# Side-chain edits in a minibinder against a Kribbella SRPBCC family protein

Target, an SRPBCC family protein from Kribbella: MMIEFSYTLTDPAVLPGWEQHHEVAGAPGSDLLWSGFPGDVGITTSEAEIRTRFDWVPLLHIAGELIAIVDRLTDPGAVATYSFTESADELRFERSRELVRISATFTDSVLTTTMPELSDAVRRFVPAVLDDLTARYPGLAQNPLTTELRDAVARRSQSPS

Starting minibinder: MDFSRLSFEDDEELFRFLSSLGSDRRLHRDFFEYLRKEGDFELLYRTKRVHRENPERFPFFRR

Folding the sequences together gives this model.
Amino acid sequence: MMIEFSYTLTDPAVLPGWEQHHEVAGAPGSDLLWSGFPGDVGITTSEAEIRTRFDWVPLLHIAGELIAIVDRLTDPGAVATYSFTESADELRFERSRELVRISATFTDSVLTTTMPELSDAVRRFVPAVLDDLTARYPGLAQNPLTTELRDAVARRSQSPS
Amino acid sequence: MDFSRLSFEDDEELFRFLSSLGSDRRLHRDFFEYLRKEGDFELLYRTKRVHRENPERFPFFRR
Repeated sequence: MMIEFSYTLTDPAVLPGWEQHHEVAGAPGSDLLWSGFPGDVGITTSEAEIRTRFDWVPLLHIAGELIAIVDRLTDPGAVATYSFTESADELRFERSRELVRISATFTDSVLTTTMPELSDAVRRFVPAVLDDLTARYPGLAQNPLTTELRDAVARRSQSPS
Repeated sequence: MDFSRLSFEDDEELFRFLSSLGSDRRLHRDFFEYLRKEGDFELLYRTKRVHRENPERFPFFRR
């Protein structure tokens, strides 16, 4: 059951992130995570989609949290939540056996996927965000946060069982 | 709530203000929306930093 994460960057004229006013190469990772690269995220299956329309989702924050969410979902019957940084909204991931249900506070849409497909989709999404952002902001490639996120994805690349 | 008269010389004043909003998730969300609408992006970044640095104090919009 196919699943894909996607994103858009918000026009800096609409909402500038922290990176518009500060050098990224030496920036504190927490400022890049919480205040940098604002945008929106979408989650799509063949049957349905969940998509934010907030303009302010910090893309590195959600990318990093998705890695942690996949780790938490390795436990039988696990539930994991992404809490948005500037509202009370959430994404909720509910594992039952090999199925994962994804829901959100801001829409009635519910997605269903498998644990291996979710893991693989996150493992594609995080490098895609990092590749795009480092191409746009070359100094970001030098920031330790970028290395930390790439390493976190690589360590989670064990064969699905 | 009317945020238009607020000014914060340092992060301690900001911390005290954010603490005065208590655990009311709507007030914290309203403040973020106000800052975005006013274009006070430096204060927006500072506010997010104070929230992140004091996770046991702020409601975090998770409930």

None of these binders was made or assayed; all structures and binding effects are predictions.

## Helix 2 and the target's Glu86

The first design, p.Arg29Gly/p.Arg36Gly/p.Arg62Ser, was predicted to reduce affinity sharply from that of the starting binder. No reliable complex was obtained. Binder Arg36 had rested against target Leu15 and Trp56 and formed a salt bridge with Glu86, whereas Arg29 and Arg62 had made little or no contact. Losing Arg36 and placing two flexible glycines in helix 2 were both plausible causes.

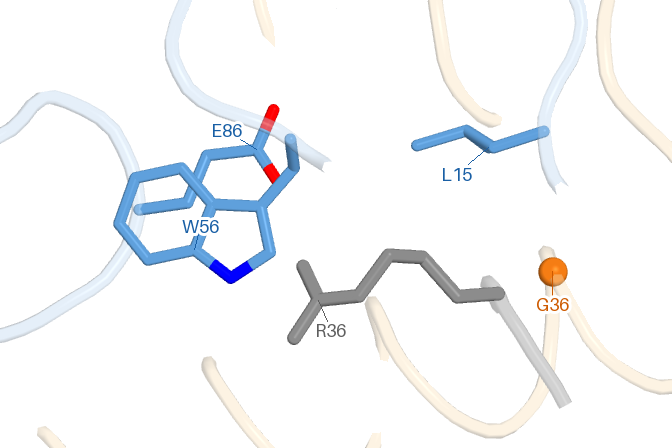
Close-up of p.Arg36Gly, with the old side chain in gray, the new residue in orange and target Leu15, Trp56 and Glu86 in blue. Dashes in these pictures mark polar contacts in a single prediction; the text counts only contacts that most of the models share.

## Helix 3 and the surface around target Trp18

The binder with p.Tyr45Trp was expected to bind more avidly than the starting design, and became the current lead. In helix 3, Tyr45 had hydrogen-bonded to the backbone of target Pro16 and Gly17 while lying against Gly17, Trp18, His21, His22 and Ser35. Tryptophan gave up the hydrogen bonds but kept those five neighbors. Its larger ring may have covered them better in this setting.

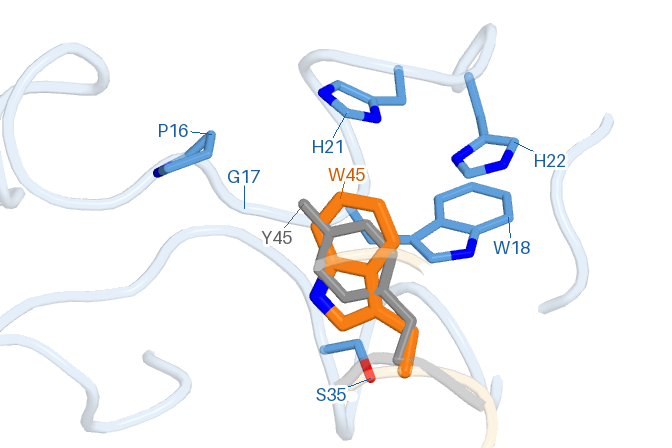
Close-up of p.Tyr45Trp with target Pro16, Gly17, Trp18, His21, His22 and Ser35.

The combination p.Glu42Ala/p.Leu44Trp/p.Arg63Leu greatly weakened the predicted interaction relative to the current lead. The binding mode became uncertain. Alanine could not keep the hydrogen bond from binder Glu42 to target His21. Leu44 had only grazed target Glu86, as Arg63 had Glu65 and Ser83. A bulky tryptophan at 44 might have crowded the interface, but the three effects were not separated.

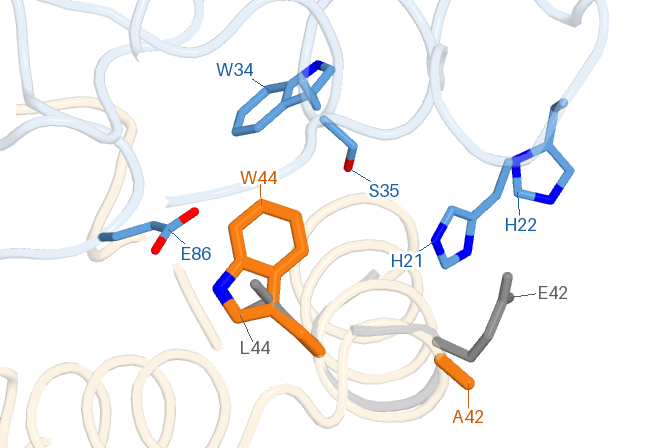
The p.Leu44Trp and p.Glu42Ala edits laid onto the earlier pose, with target His21, His22, Trp34, Ser35 and Glu86.

The binder with p.Glu42Asp was a predicted hit comparable to the current lead, which was retained. The shorter acid exchanged the hydrogen bond to target His21 for a marginal contact, suggesting that this bond contributed little.

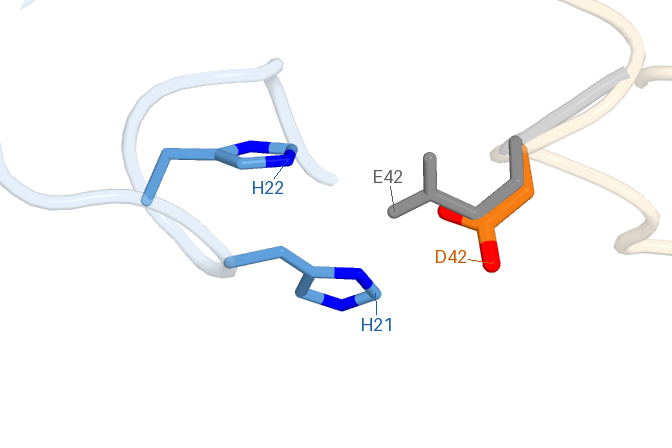
Close-up of p.Glu42Asp with target His21 and His22.

If tested, p.Arg25Tyr/p.Trp45Tyr/p.Phe61Asn would be expected to come out behind the current lead. Binder Tyr25 stayed against target Ala88 but lost arginine's salt bridge to Glu90 and hydrogen bond to the Ser87 backbone. Asn61, in the binder's C-terminal loop, kept target Trp34 but lost Thr85. Tyr45 recovered the bonds to the Pro16 and Gly17 backbone while losing His21. Any of these losses could have mattered.

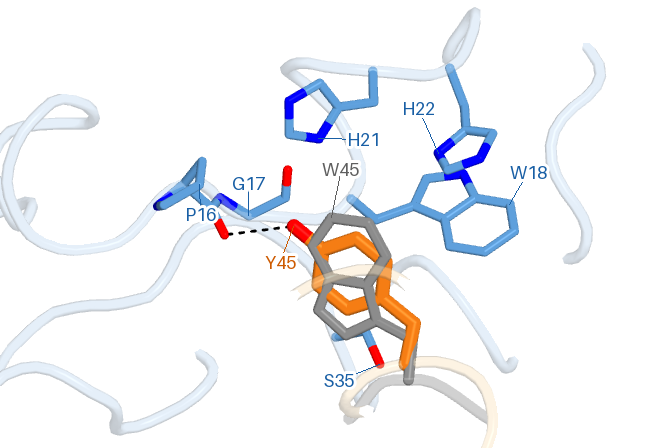
Close-up of p.Trp45Tyr with target Pro16, Gly17, Trp18, His21, His22 and Ser35.

With p.Asp2Phe/p.Leu21Phe/p.Trp45Leu, predicted binding dropped far below that of the current lead. The binder could not be placed reliably. Neither its Asp2 nor its Leu21 had held a steady target contact, so the loss of the ring beside target Trp18 was the likeliest cause, although effects on the binder's fold remained possible.

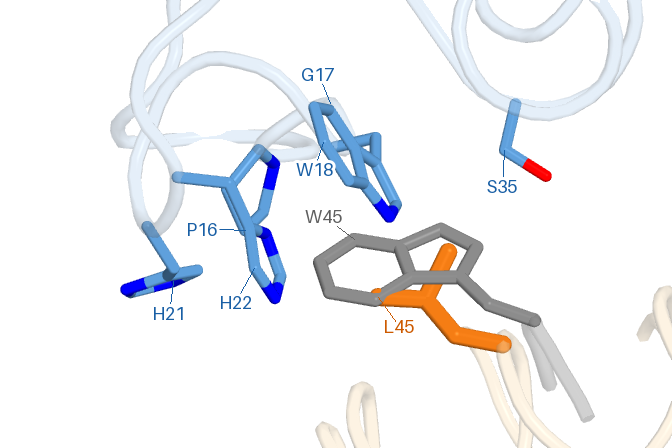
Close-up of p.Trp45Leu with target Pro16, Gly17, Trp18, His21, His22 and Ser35.

The design p.Glu33Arg/p.Trp45Phe/p.Phe61Arg was predicted to be strongly affinity-reducing against the current lead. The binder shifted, leaving Phe45 without a stable partner and separating its Phe41 from target Leu15. Arg61 traded phenylalanine's contacts with target Trp34 and Thr85 for glancing ones along Phe84, Ser87 and Ala88, and Arg33 merely brushed Leu15, Phe54 and Asp55. An aromatic ring at 45 was thus not enough to hold this combination in place.

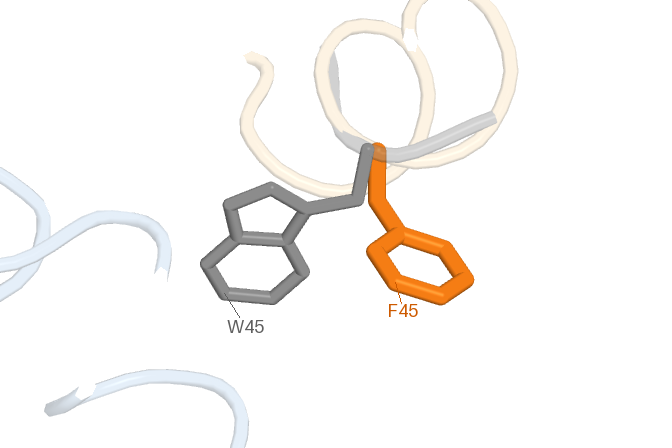
Close-up of p.Trp45Phe, with the old binder laid onto the new pose and no target residue near enough to be drawn.

## The target's Leu15–Trp56 patch and its neighbors

The binder with p.Arg29Ala/p.Arg36His/p.Arg52His was expected to bind more avidly than the current lead, and replaced it. In helix 2, Ala29 still lay against target Ser87, and His36 kept Leu15 and Trp56 while meeting Glu86 through a hydrogen bond instead of a salt bridge. In helix 3, His52 kept target Trp34 but lost Ser30 and the salt bridge to Asp31. Binder Arg25 gained a bond to the target's Asp89 backbone. Shorter side chains may have allowed closer seating, but the contacts did not clearly explain the gain.

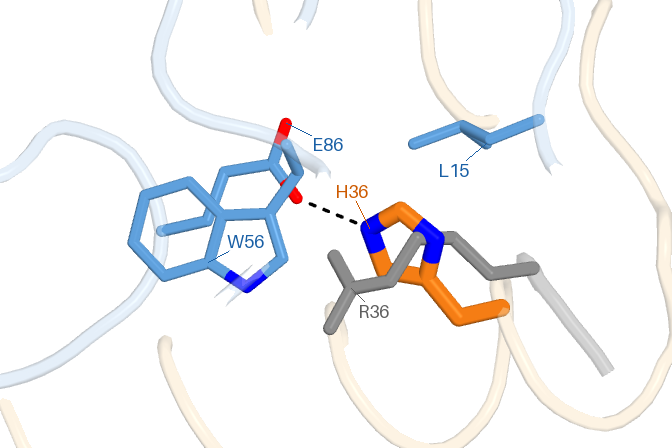
Close-up of p.Arg36His with target Leu15, Trp56 and Glu86.

On its own, p.Trp45Tyr weakened the modelled interaction relative to the new lead. Tyrosine again bonded to the backbone of target Pro16 and Gly17, and binder Arg63 reached target Glu65, but contact with His22 was lost. In this background, the hydrogen bonds apparently did not compensate for the smaller ring.

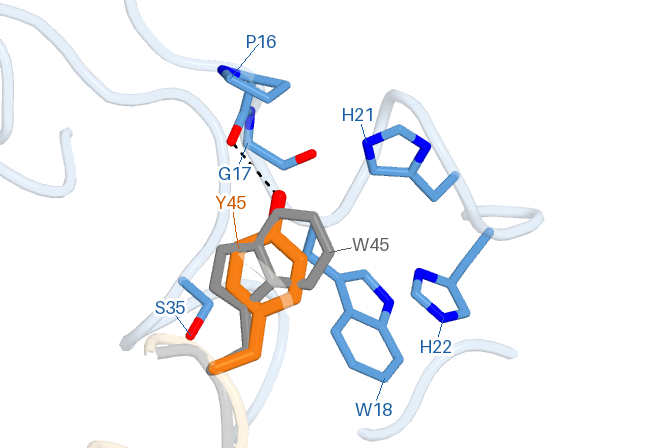
Close-up of p.Trp45Tyr with target Pro16, Gly17, Trp18, His21, His22 and Ser35.

The binder with p.His36Leu was a far weaker predicted hit than the current lead. Leucine remained against target Trp56 and Glu86, but could not hydrogen-bond to the acid and no longer reached Leu15. As seated here, it seemed to give up a polar contact while also covering less of the hydrophobic patch.

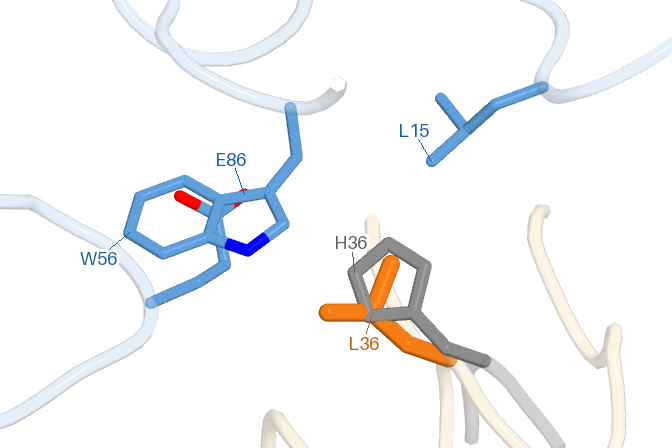
Close-up of p.His36Leu with target Leu15, Trp56 and Glu86.

In a test, p.Phe32Leu/p.Lys48Pro/p.Phe61Gly would be expected to finish far behind the current lead. No dependable binding mode emerged. Binder Lys48 had formed a salt bridge with target Glu86 and hydrogen bonds to Thr85 and the Trp34 backbone; proline could supply none of these and probably disrupted helix 3. The other edits removed the rings lying against target Glu86 (from Phe32) and against Trp34 and Thr85 (from Phe61).

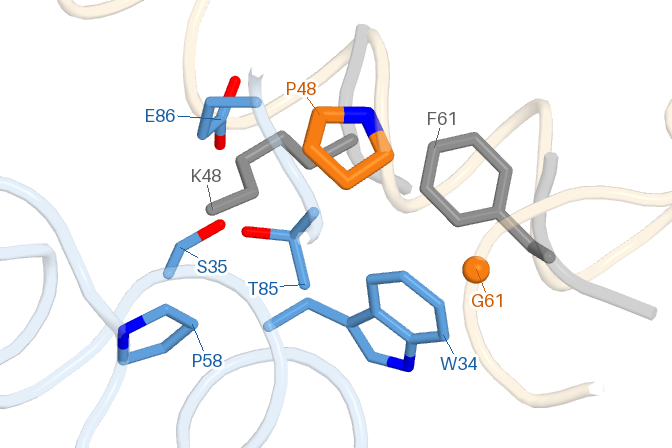
Close-up of p.Lys48Pro and p.Phe61Gly with target Trp34, Ser35, Pro58, Thr85 and Glu86.

Given p.Phe32Tyr/p.Trp45Leu/p.Arg49Met, computed binding fell steeply from that of the current lead. The geometry of the complex was again unresolved. Methionine removed the charge that had paired binder Arg49 with target Asp31, and Tyr32 added a hydroxyl to the ring that had faced Glu86. Both designs containing Leu45 fared poorly, consistent with a need for a ring there, although neither isolated that edit.

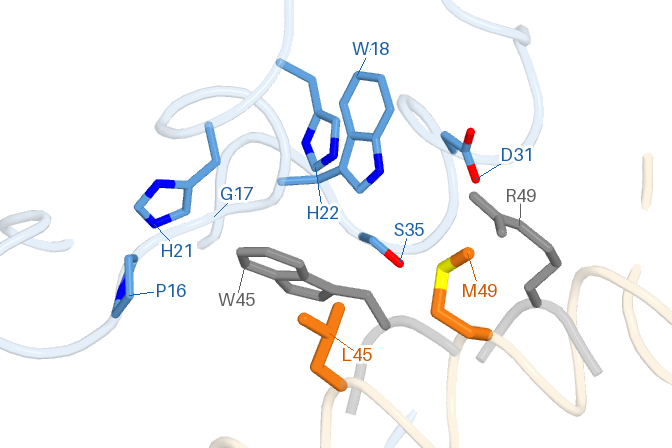
Close-up of p.Trp45Leu and p.Arg49Met with target Pro16, Gly17, Trp18, His21, His22, Asp31 and Ser35.

The design p.Arg5Gly/p.His36Leu/p.Trp45Tyr was predicted to be affinity-enhancing, and took over as the current lead. This time binder Leu36 reached target Leu15 as well as Trp56 and Glu86. Tyr45 bonded to the backbone of Pro16 and Trp18 and lay against Trp18, His22 and Ser35. Binder Phe32 gained target Trp34 and Thr85, and Glu33 gained Glu86, while Arg25 and Lys48 each lost some contacts.

Position 5, in the N-terminal loop, had no steady target contact before or after. Since the other two edits had each been unfavorable alone, the result suggested a subtly different seating that suited them together. An indirect contribution from Gly5 could not be excluded.

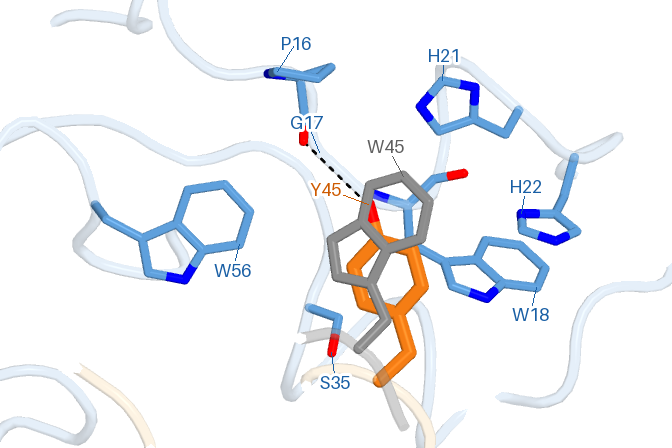
Close-up of p.Trp45Tyr with target Pro16, Gly17, Trp18, His21, His22, Ser35 and Trp56.

## Target Trp34 and the Ser83–Glu90 segment

The binder with p.Arg25Asn/p.Phe41Arg/p.Phe61Met was expected to bind much less avidly than the current lead. It found no well-defined position on the target. Binder Arg25 had contacted target Ser83, bonded to the Ala88 backbone and paired with Glu90, a salt bridge asparagine could not form. Arg41 put a charge where phenylalanine had covered hydrophobic Leu15, Pro16 and Trp56. Met61 replaced a ring seated among target Trp34, Ser83, Phe84 and Thr85. Each change was a plausible liability.

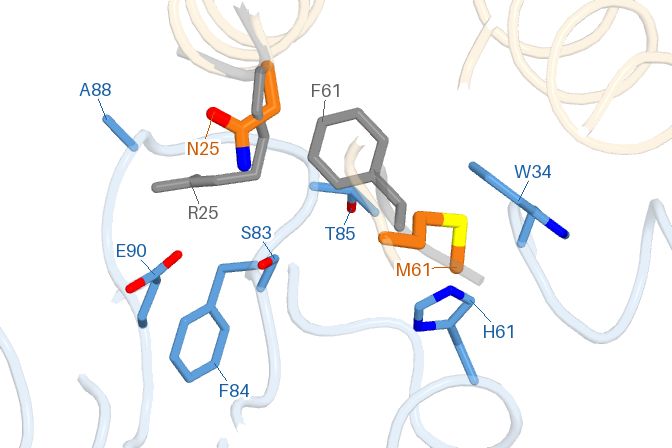
The p.Phe61Met and p.Arg25Asn edits laid onto the earlier pose, with target Trp34, His61, Ser83, Phe84, Thr85, Ala88 and Glu90.

The combination p.Ala29Val/p.Lys48Asn/p.Phe61Leu severely weakened the predicted interaction compared with the current lead. Binder Val29 kept target Ser87. Asn48 held on to Trp34 and added a hydrogen bond to Ser35, but lost the Glu86 salt bridge. Leu61 retained only a faint contact with Trp34, and binder Arg25 and Phe32 also lost partners. New contacts from Tyr45 to target Gly17 and His21 apparently did not offset these losses.

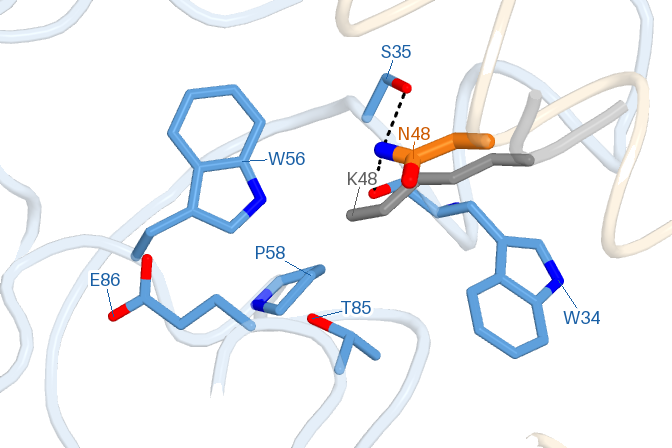
Close-up of p.Lys48Asn with target Trp34, Ser35, Trp56, Pro58, Thr85 and Glu86.

The binder with p.Arg26Tyr/p.Ala29Ile/p.Leu44Ile was a much weaker predicted hit than the current lead. Tyr26 kept target Ala88, and Ile29 spread from Ser87 onto Glu86 and Ala88, but Ile44 lost leucine's contact with Trp56. Binder Arg25 lost Ser83 and its Glu90 salt bridge, Phe32 moved from Trp34 to Trp56, and Tyr45 gained Gly17. As with valine, a branched residue at 29 may have nudged helix 2 out of place, though neither was tried alone.

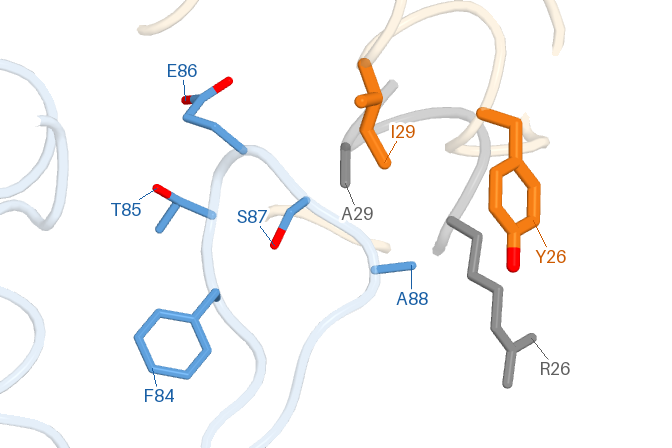
Close-up of p.Ala29Ile and p.Arg26Tyr with target Phe84, Thr85, Glu86, Ser87 and Ala88.

## The resulting complex

The best design overall carried p.Arg5Gly/p.Arg29Ala/p.Arg36Leu/p.Arg52His relative to the start, with position 45 back at tyrosine. It had a confidently modelled interface and was predicted to bind far better than the starting binder.

Final minibinder: MDFSGLSFEDDEELFRFLSSLGSDRRLHADFFEYLLKEGDFELLYRTKRVHHENPERFPFFRR

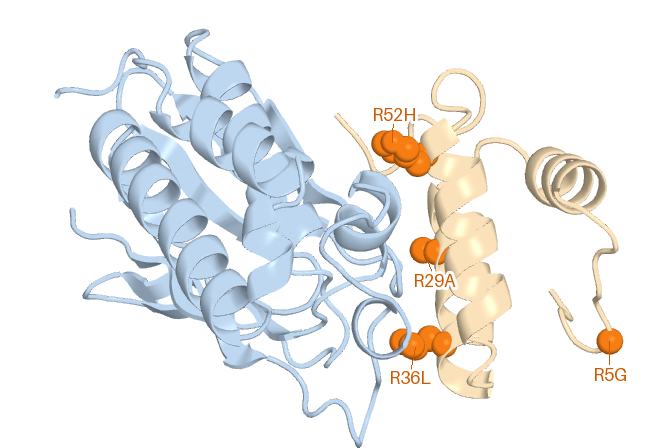
The whole final complex, with the target in pale blue, the binder in pale orange and side chains that differ from the start as orange spheres.

## What the target wants from a binder

The predictions favored hydrophobic cover of target Leu15, Pro16 and Trp56, shared among binder Phe41, Leu36 and Leu44. Position 36 accepted histidine or leucine in designs where it reached both Leu15 and Trp56. Beside target Trp18, position 45 did best with tryptophan or tyrosine, depending on the other edits. Around target Trp34 and Thr85, the favored design used Phe32 and Phe61, with His51 and His52 also against Trp34.

The predictions also favored keeping long, positive side chains opposite target acids: binder Arg25 at Glu90, Lys48 at Glu86 and Arg49 at Asp31. Not every arginine was needed, since the four at 5, 29, 36 and 52 were all replaced. Small alanine suited position 29, against target Ser87.

Disfavored designs included those with glycine or proline in the contact helices, leucine or phenylalanine at 45, a charge at 41, a branched residue at 29, or any tried replacement of Phe61. These edits all came in combinations, so their individual costs remained uncertain. The results at 36 and 45 further suggested that an edit disfavored alone can be worth revisiting alongside other changes.